# Designing a minibinder for an Echinicola DUF937 protein

The target is a DUF937 domain-containing protein from Echinicola, possibly just one domain of it: MINEILKNVGPEVISKITGQFGLSEEQASKAVDTTQESLTATATKEAAGGNIDGLLNMINQGSGAAGGSMFQKFAGNLASDYISKLGISEGIAQQISNFVLPLVLDKIMGQTGGNAGKGDLMKLIGGSAGDILKGKAGDMLGGLGNMFK

The starting design is a 66-residue minibinder: NFLPYPREIFTAESARELRRVRRELLRKRRNYRRFSRRRQRKYRMAMNLLRLFLDEYREEERRRNQ

Co-folded model of the target and the binder:
Amino acid sequence: MINEILKNVGPEVISKITGQFGLSEEQASKAVDTTQESLTATATKEAAGGNIDGLLNMINQGSGAAGGSMFQKFAGNLASDYISKLGISEGIAQQISNFVLPLVLDKIMGQTGGNAGKGDLMKLIGGSAGDILKGKAGDMLGGLGNMFK
Amino acid sequence: NFLPYPREIFTAESARELRRVRRELLRKRRNYRRFSRRRQRKYRMAMNLLRLFLDEYREEERRRNQ
Repeated sequence: MINEILKNVGPEVISKITGQFGLSEEQASKAVDTTQESLTATATKEAAGGNIDGLLNMINQGSGAAGGSMFQKFAGNLASDYISKLGISEGIAQQISNFVLPLVLDKIMGQTGGNAGKGDLMKLIGGSAGDILKGKAGDMLGGLGNMFK
Repeated sequence: NFLPYPREIFTAESARELRRVRRELLRKRRNYRRFSRRRQRKYRMAMNLLRLFLDEYREEERRRNQ
């Protein structure tokens, strides 16, 4: 479901990243992939940590969640992932993160009608759930999947 | 360009796999006190995530049977 969101906003993200932030088309395309991975990973960790209400609040507010603690956590992780994956400066990564995250949240809010529940959240991260339980998401939680092998 | 992930995460096959993982985690619970604080947190997070998905599977199963 997050991958479907990024299909819809990806062209706008690529256009802005290349036009305003001066990145290459390769970096912009990689930023879209990085966004999907980063948002899914952070949402999965927060859900596993019990922060369901905070997640629902954020996705039901859309861009109105900007400035809240959950938004800042997602934006910070996203910027960090842009730095590591794209090799860009912290300042540019933060600007891109603060542009991209509200766009994604507004699209999610539009698709859920602003009334997302726990089930909608599980569908958003559902692809990650398979990876968590088959070892991939366990690696994202610091090797939890390896705990039993 | 995006992950080609199965949209049928809430299937009977997935639920059986998740229940197997849950049984493995429960089997390890007796060693929980010997875990580091970090590993204890990760164990709780795994159990929480399993509960969330198994609860959603039960909701989807209920809808299909109505």

The site is largely helical. The binder's second helix lies across target Ala48, Ile52, Met122, Ala129 and Leu133, with salt bridges to target Lys118 and Lys123, while its first helix reaches target Leu133, Lys134 and Phe148. All structures and binding effects here come from computation, not experiment.

Every replacement is in the binder, and each trial is compared with the template, meaning the best design so far.

## 1. p.Leu18Asp and p.Arg39Tyr

What this pair produces is far weaker predicted binding. Binder Leu18 rests against target Leu133, and Arg39 against target Met147, but the variant cannot be placed reliably. A carboxylate beside a leucine is a plausible cause, though neither replacement is tested alone.

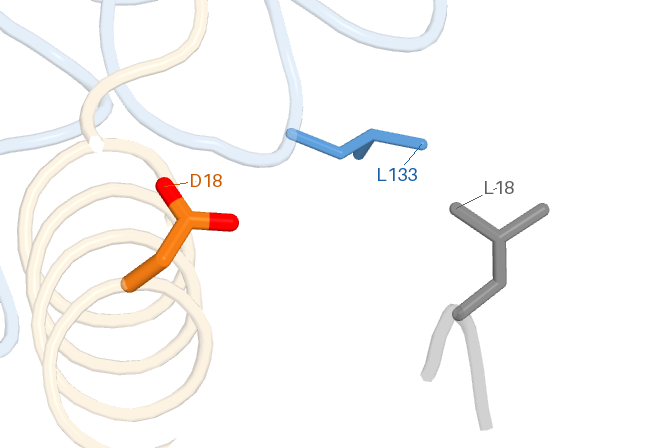
p.Leu18Asp near target Leu133, overlaid on the earlier design's pose, with the old side chain gray, the new one orange and target residues blue. In every panel, a dashed line is a polar contact in that particular model; the text goes by what most predictions agree on, which may be fewer bonds.

## 2. p.Asn31His

The p.Asn31His form is predicted to grip the target more tightly and becomes the template. Neither side chain at this first-helix position keeps a target contact, so the benefit seems indirect. The binder repositions, bringing its Phe2 and Leu3 against target Thr112, and Leu3 against target Asp120.

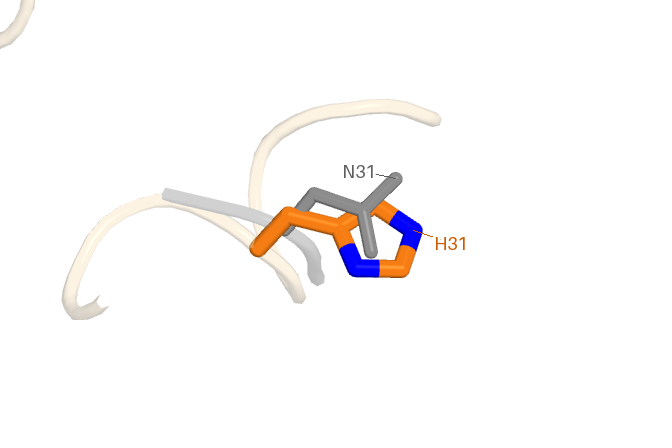
p.Asn31His, with no target residue near enough to draw.

## 3. p.Lys28Leu

p.Lys28Leu makes predicted binding weaker. In the first helix, lysine touches target Leu141, whereas leucine reaches target Leu144 and Phe148. That looks like a good hydrophobic match, but binder Ser14 loses its hydrogen bond to target Lys134 and Val21 leaves target Met140, which may outweigh the gain.

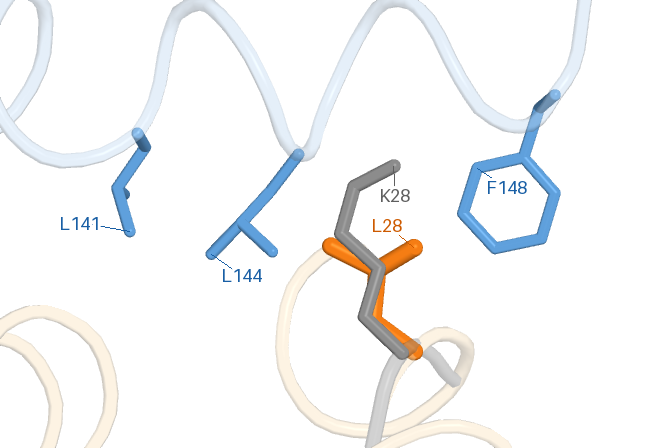
p.Lys28Leu with target Leu141, Leu144 and Phe148.

## 4. p.Phe2Arg

Swapping in p.Phe2Arg is expected to leave a weaker binder. In the N-terminal loop, Phe2 lies against target Thr112 and Asn115, and its backbone hydrogen-bonds to target Asp120. Arginine only grazes target Gln111 and Asp120, suggesting that a flexible, charged chain cannot stand in for the ring.

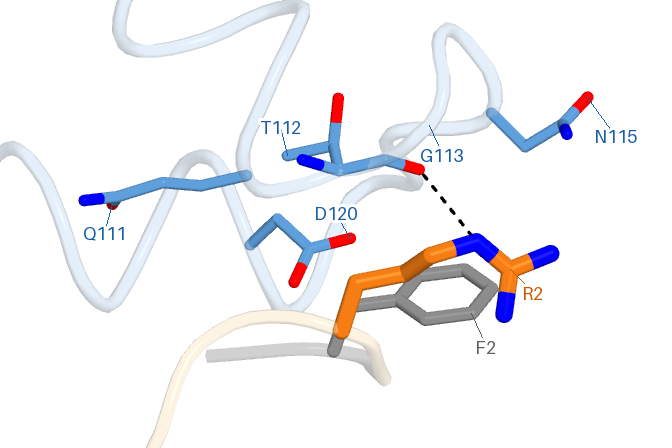
p.Phe2Arg with target Gln111, Thr112, Asn115 and Asp120.

## 5. p.Arg51Tyr, p.Leu52Gln and p.Glu60Val

From what the model says, this trio likely diminishes binding greatly. No dependable complex emerges. Removing Arg51 should ease repulsion from target Lys118, but glutamine puts a polar group where Leu52 nestles among target Ala47, Ile52, Lys118 and Met122. Valine also cannot keep Glu60's salt bridge to target Lys123. Either loss could be responsible.

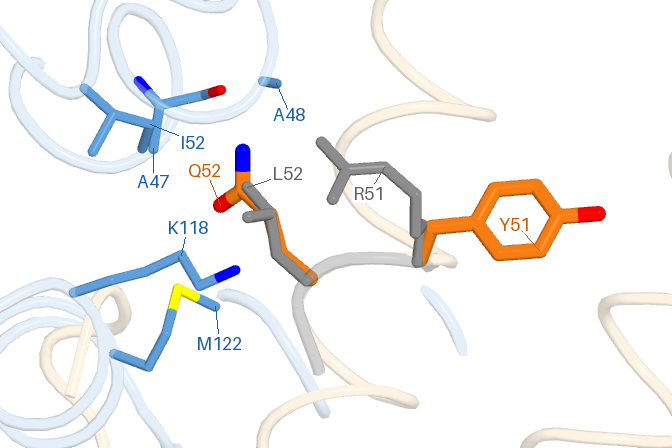
p.Leu52Gln and p.Arg51Tyr, overlaid on the earlier design's pose, with target Ala47, Ala48, Ile52, Lys118 and Met122.

## 6. p.Glu56Tyr

If you make p.Glu56Tyr, predicted binding goes down sharply. Glu56, in the second helix, lies against target Met122, and with tyrosine the binder's placement becomes uncertain. The ring may be too bulky where the helix runs this close to the target.

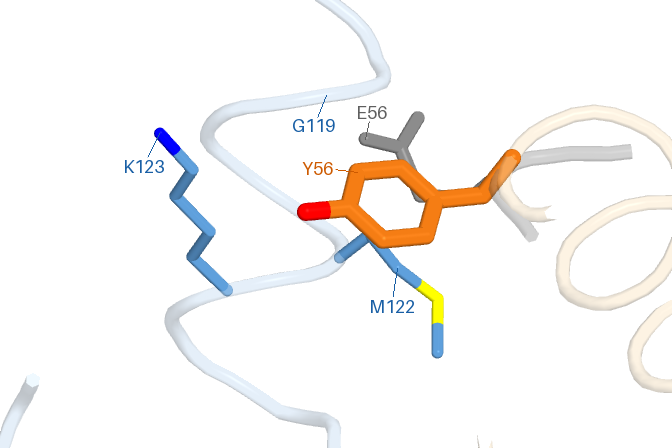
p.Glu56Tyr with target Gly119, Met122 and Lys123.

## 7. p.Phe2His

What p.Phe2His produces in the model is weaker binding. Histidine touches and hydrogen-bonds to target Asp120 but gives up phenylalanine's contacts with target Thr112 and Asn115. A smaller, more polar ring apparently does not suffice.

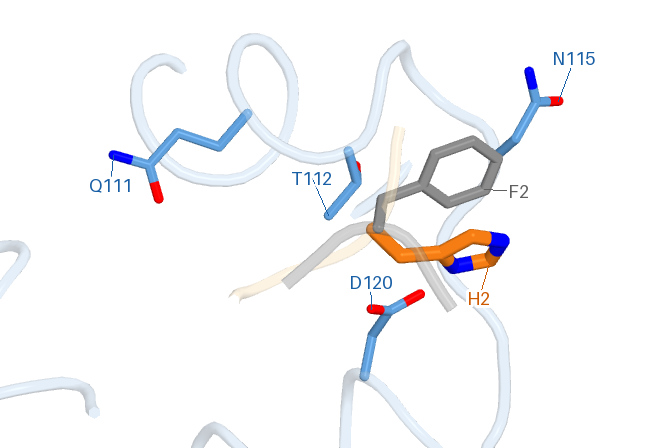
p.Phe2His with target Thr112, Asn115 and Asp120.

## 8. p.Phe2Ser and p.Leu3Tyr

This form of the binder is predicted to grip the target less tightly. Leu3 contacts target Thr112, Asp120 and Leu124, with backbone hydrogen bonds to target Asp120 and Lys123. Tyrosine merely brushes target Met1 and Asp120, serine holds no lasting contact, and the binder moves. The loop seems to lose its anchorage, although the two effects cannot be separated.

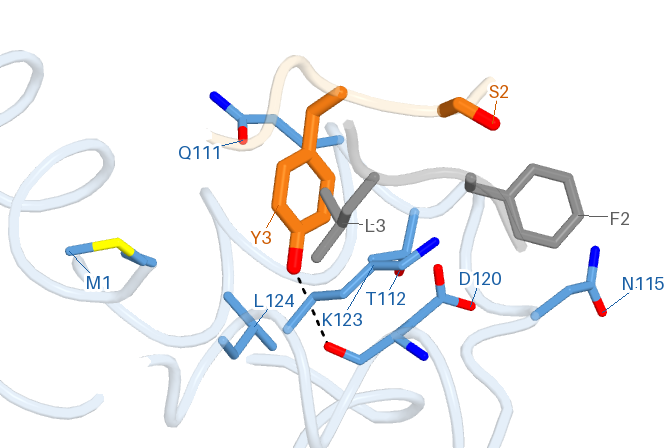
p.Leu3Tyr and p.Phe2Ser with target Met1, Thr112, Asn115, Asp120, Lys123 and Leu124.

## 9. p.Leu3Ile, p.Leu18Ala and p.Leu25Met

Together these make predicted binding much weaker. Ile3 keeps none of leucine's loop contacts. In the first helix, Ala18 hardly reaches target Leu133, where leucine met both Leu133 and Lys134, and position 25 trades target Met140 for Phe148 as the binder resettles. All three residues stay hydrophobic, so size and shape probably matter too.

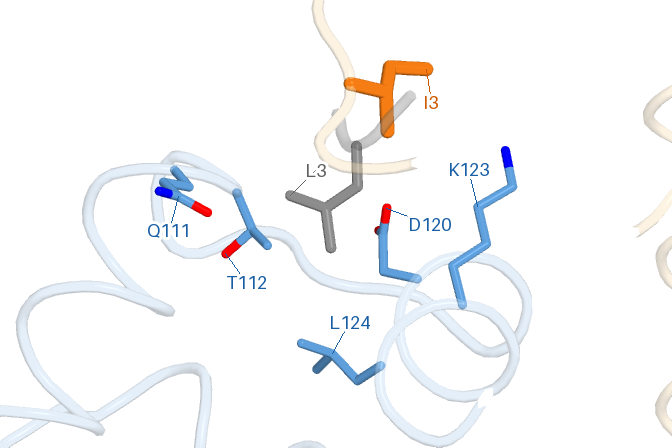
p.Leu3Ile with target Thr112, Asp120, Lys123 and Leu124.

## 10. p.Asn48Phe

Swapping in p.Asn48Phe is expected to leave a far weaker binder. From the second helix, Asn48 hydrogen-bonds to the backbone of target Ala47 and Ala48. Phenylalanine's side chain cannot make those bonds and needs more room, which may be why the model finds no convincing fit.

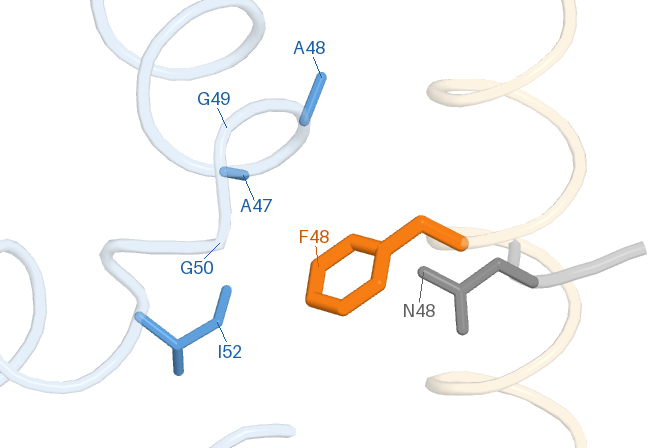
p.Asn48Phe with target Ala47, Ala48, Gly49 and Gly50.

## 11. p.Ile9Leu and p.Leu50Met

From what the model says, this pair likely diminishes binding substantially. Loop residue 9 keeps target Gly126 but loses Gly127, while Met50 touches target Leu133 as leucine did. The binder shifts, and its Ser14 loses the hydrogen bond to target Lys134. The local contacts do little to explain so large a drop.

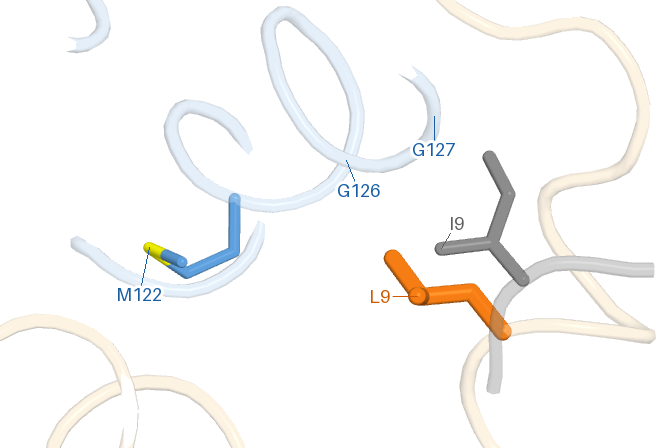
p.Ile9Leu with target Met122, Gly126 and Gly127.

## 12. p.Arg41Gln, p.Ala46Leu and p.Asn48Ala

If you make these three replacements, predicted binding goes down steeply. The variant has no trustworthy placement. Arg41 has no lasting contact to lose, but Ala46 just skims target Leu133 and Met140, so leucine might crowd them. Alanine at 48, like phenylalanine, removes the hydrogen bonds to the target backbone, though here that is only one suspect.

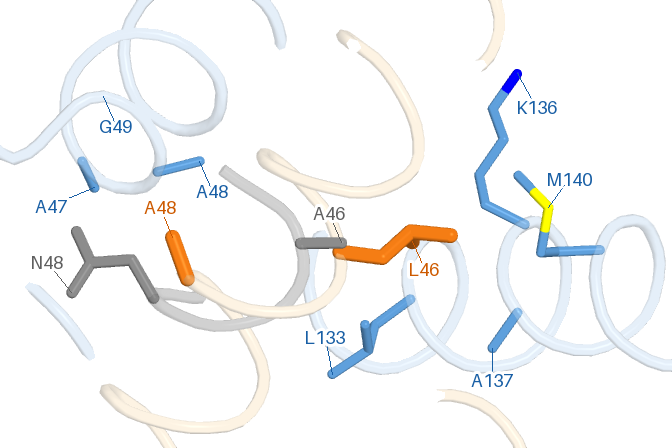
p.Ala46Leu and p.Asn48Ala with target Ala47, Ala48, Leu133 and Met140.

## 13. p.Ser14Tyr, p.Lys28Leu and p.Glu56Val

What this combination produces is tighter predicted binding, and it becomes the template. The binder settles differently: Tyr14 meets target Phe148 in place of serine's bond to target Lys134, and position 28 moves from target Leu141 to Met140. Val56 touches target Lys118 and Gly119 as well as Met122, so a compact side chain may fit where tyrosine did not.

No single replacement can take the credit. Since p.Lys28Leu lost on its own, its value may depend on its companions.

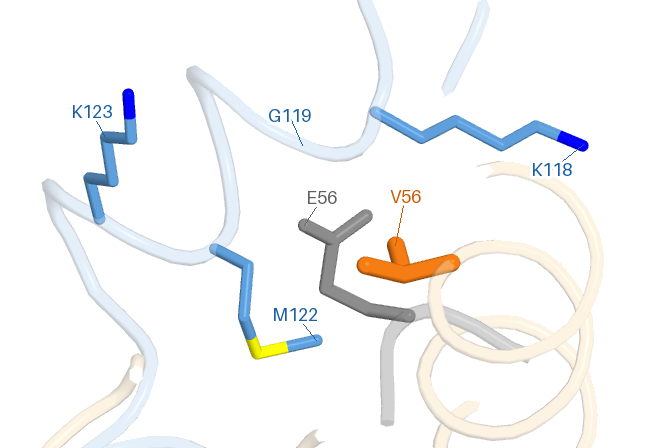
p.Glu56Val with target Lys118, Gly119, Met122 and Lys123.

## 14. p.Leu49Val

The p.Leu49Val form is predicted to grip the target less tightly. From the second helix, Leu49 reaches target Ala47, Ala48, Ala129, Ile132 and Leu133. Valine loses Ala47, and first-helix contacts with target Met140, Met147 and Phe148 also disappear. The shorter, beta-branched side chain probably fills this hydrophobic patch less well.

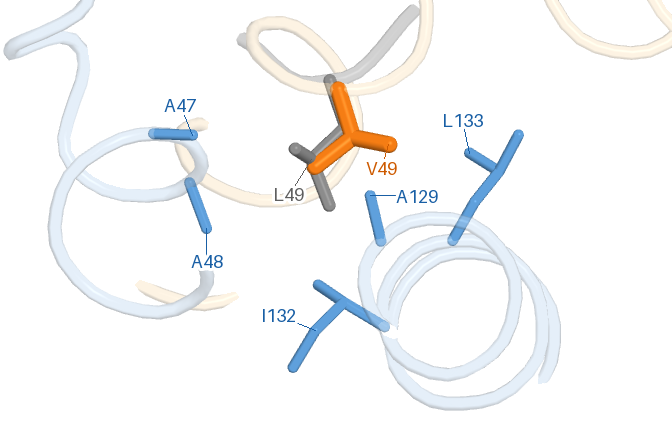
p.Leu49Val with target Ala47, Ala48, Ala129, Ile132 and Leu133.

## 15. p.Glu59Asp

p.Glu59Asp makes predicted binding essentially no different, and the template stays. Glu59, late in the second helix, only brushes target Lys118 and Gly119. The shorter aspartate keeps the charge and drops contacts that apparently contribute little.

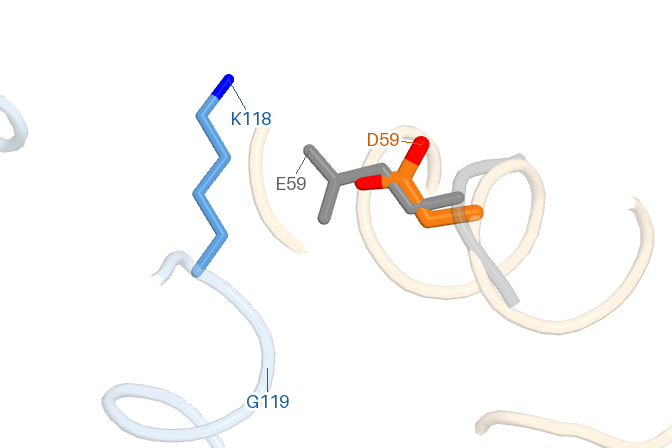
p.Glu59Asp with target Lys118 and Gly119.

## 16. p.Lys42Asp and p.Met45Glu

Swapping in this pair is expected to leave a stronger binder, which becomes the template. In the second helix, Lys42 bridges to target Asp139 but also lies against target Met140 and the like-charged Lys136. Met45 touches target Ala48 and Lys136.

Now Asp42 and Glu45 both form salt bridges with target Lys136, and Glu45 keeps the Ala48 contact. Better charge matching probably outweighs the lost Asp139 bridge and Met140 contact.

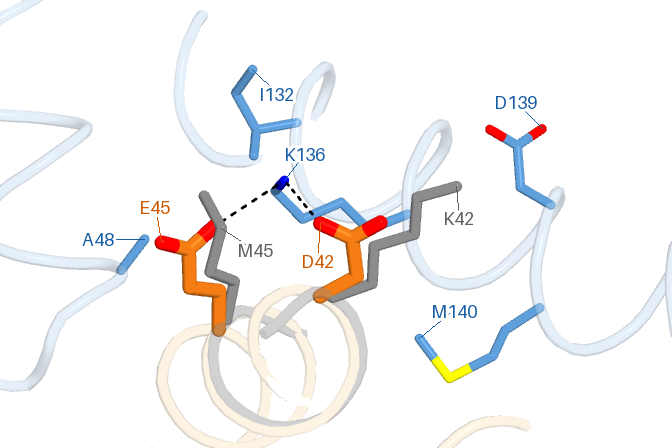
p.Met45Glu and p.Lys42Asp with target Ala48, Lys136, Asp139 and Met140.

## 17. p.Leu49Met

From what the model says, p.Leu49Met likely diminishes binding. Methionine picks up target Thr44 and Ala129 but lets go of target Leu133. With valine also doing worse, this patch seems to prefer leucine's particular shape over either a shorter or a longer reach.

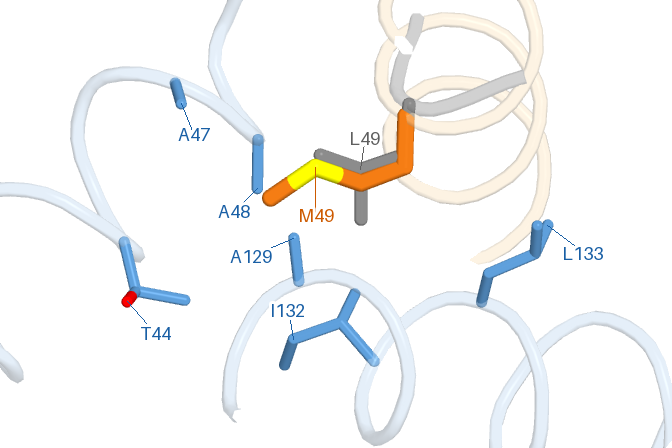
p.Leu49Met with target Thr44, Ala47, Ala48, Ala129, Ile132 and Leu133.

## 18. p.Leu28Pro and p.Glu45Met

If you make these two replacements, predicted binding goes down. Proline loses Leu28's contacts with target Met140, Leu141 and Leu144, and may distort the first helix. Met45 still touches target Ala48 and Lys136 but cannot form the salt bridge. Either change could account for the decline.

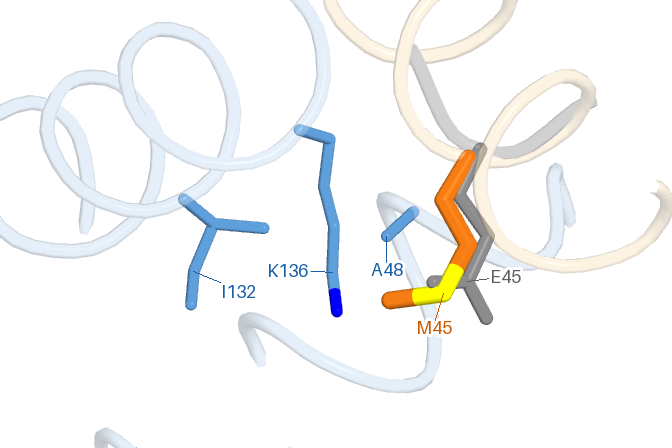
p.Glu45Met with target Ala48, Ile132 and Lys136.

## The best design and what this target wants

The best design comes from trial 16 and carries p.Ser14Tyr, p.Lys28Leu, p.Asn31His, p.Lys42Asp, p.Met45Glu and p.Glu56Val. It is predicted to bind far better than the starting design, with a confidently modelled interface.

Its sequence is: NFLPYPREIFTAEYARELRRVRRELLRLRRHYRRFSRRRQRDYREAMNLLRLFLDVYREEERRRNQ

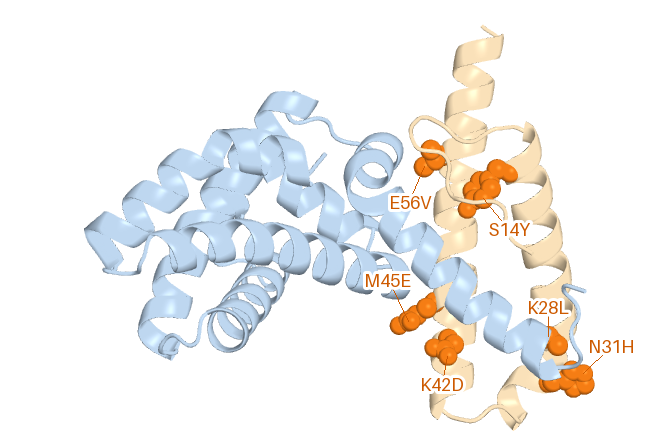
The final complex, with the target pale blue, the binder pale orange and side chains that differ from the start as orange spheres.

The predictions favor a hydrophobic face on the binder's second helix: Leu49 against target Ala47, Ala48, Ile132 and Leu133, Leu50 against Leu133, and Leu52, Phe53 and a compact Val56 around target Met122. Polar partners flank it, with Asn48 bonding to the target backbone, Asp42 and Glu45 pairing with target Lys136, and Asp55 with target Lys118.

In the first helix, they favor His31, apparently for an indirect effect, and Leu28 against target Met140, Leu141 and Leu144, a replacement that wins only alongside Tyr14 and Val56. Phenylalanine outperforms the polar residues tried at binder position 2, although it ends up on a different patch, target Leu133, Lys134 and Ala137.

The predictions argue against a bulky ring at binder position 48 or 56 and against valine or methionine at 49. Less certainly, because these changes come in combinations, they disfavor proline at 28, shrinking Leu18, and making Leu18 or Leu52 polar.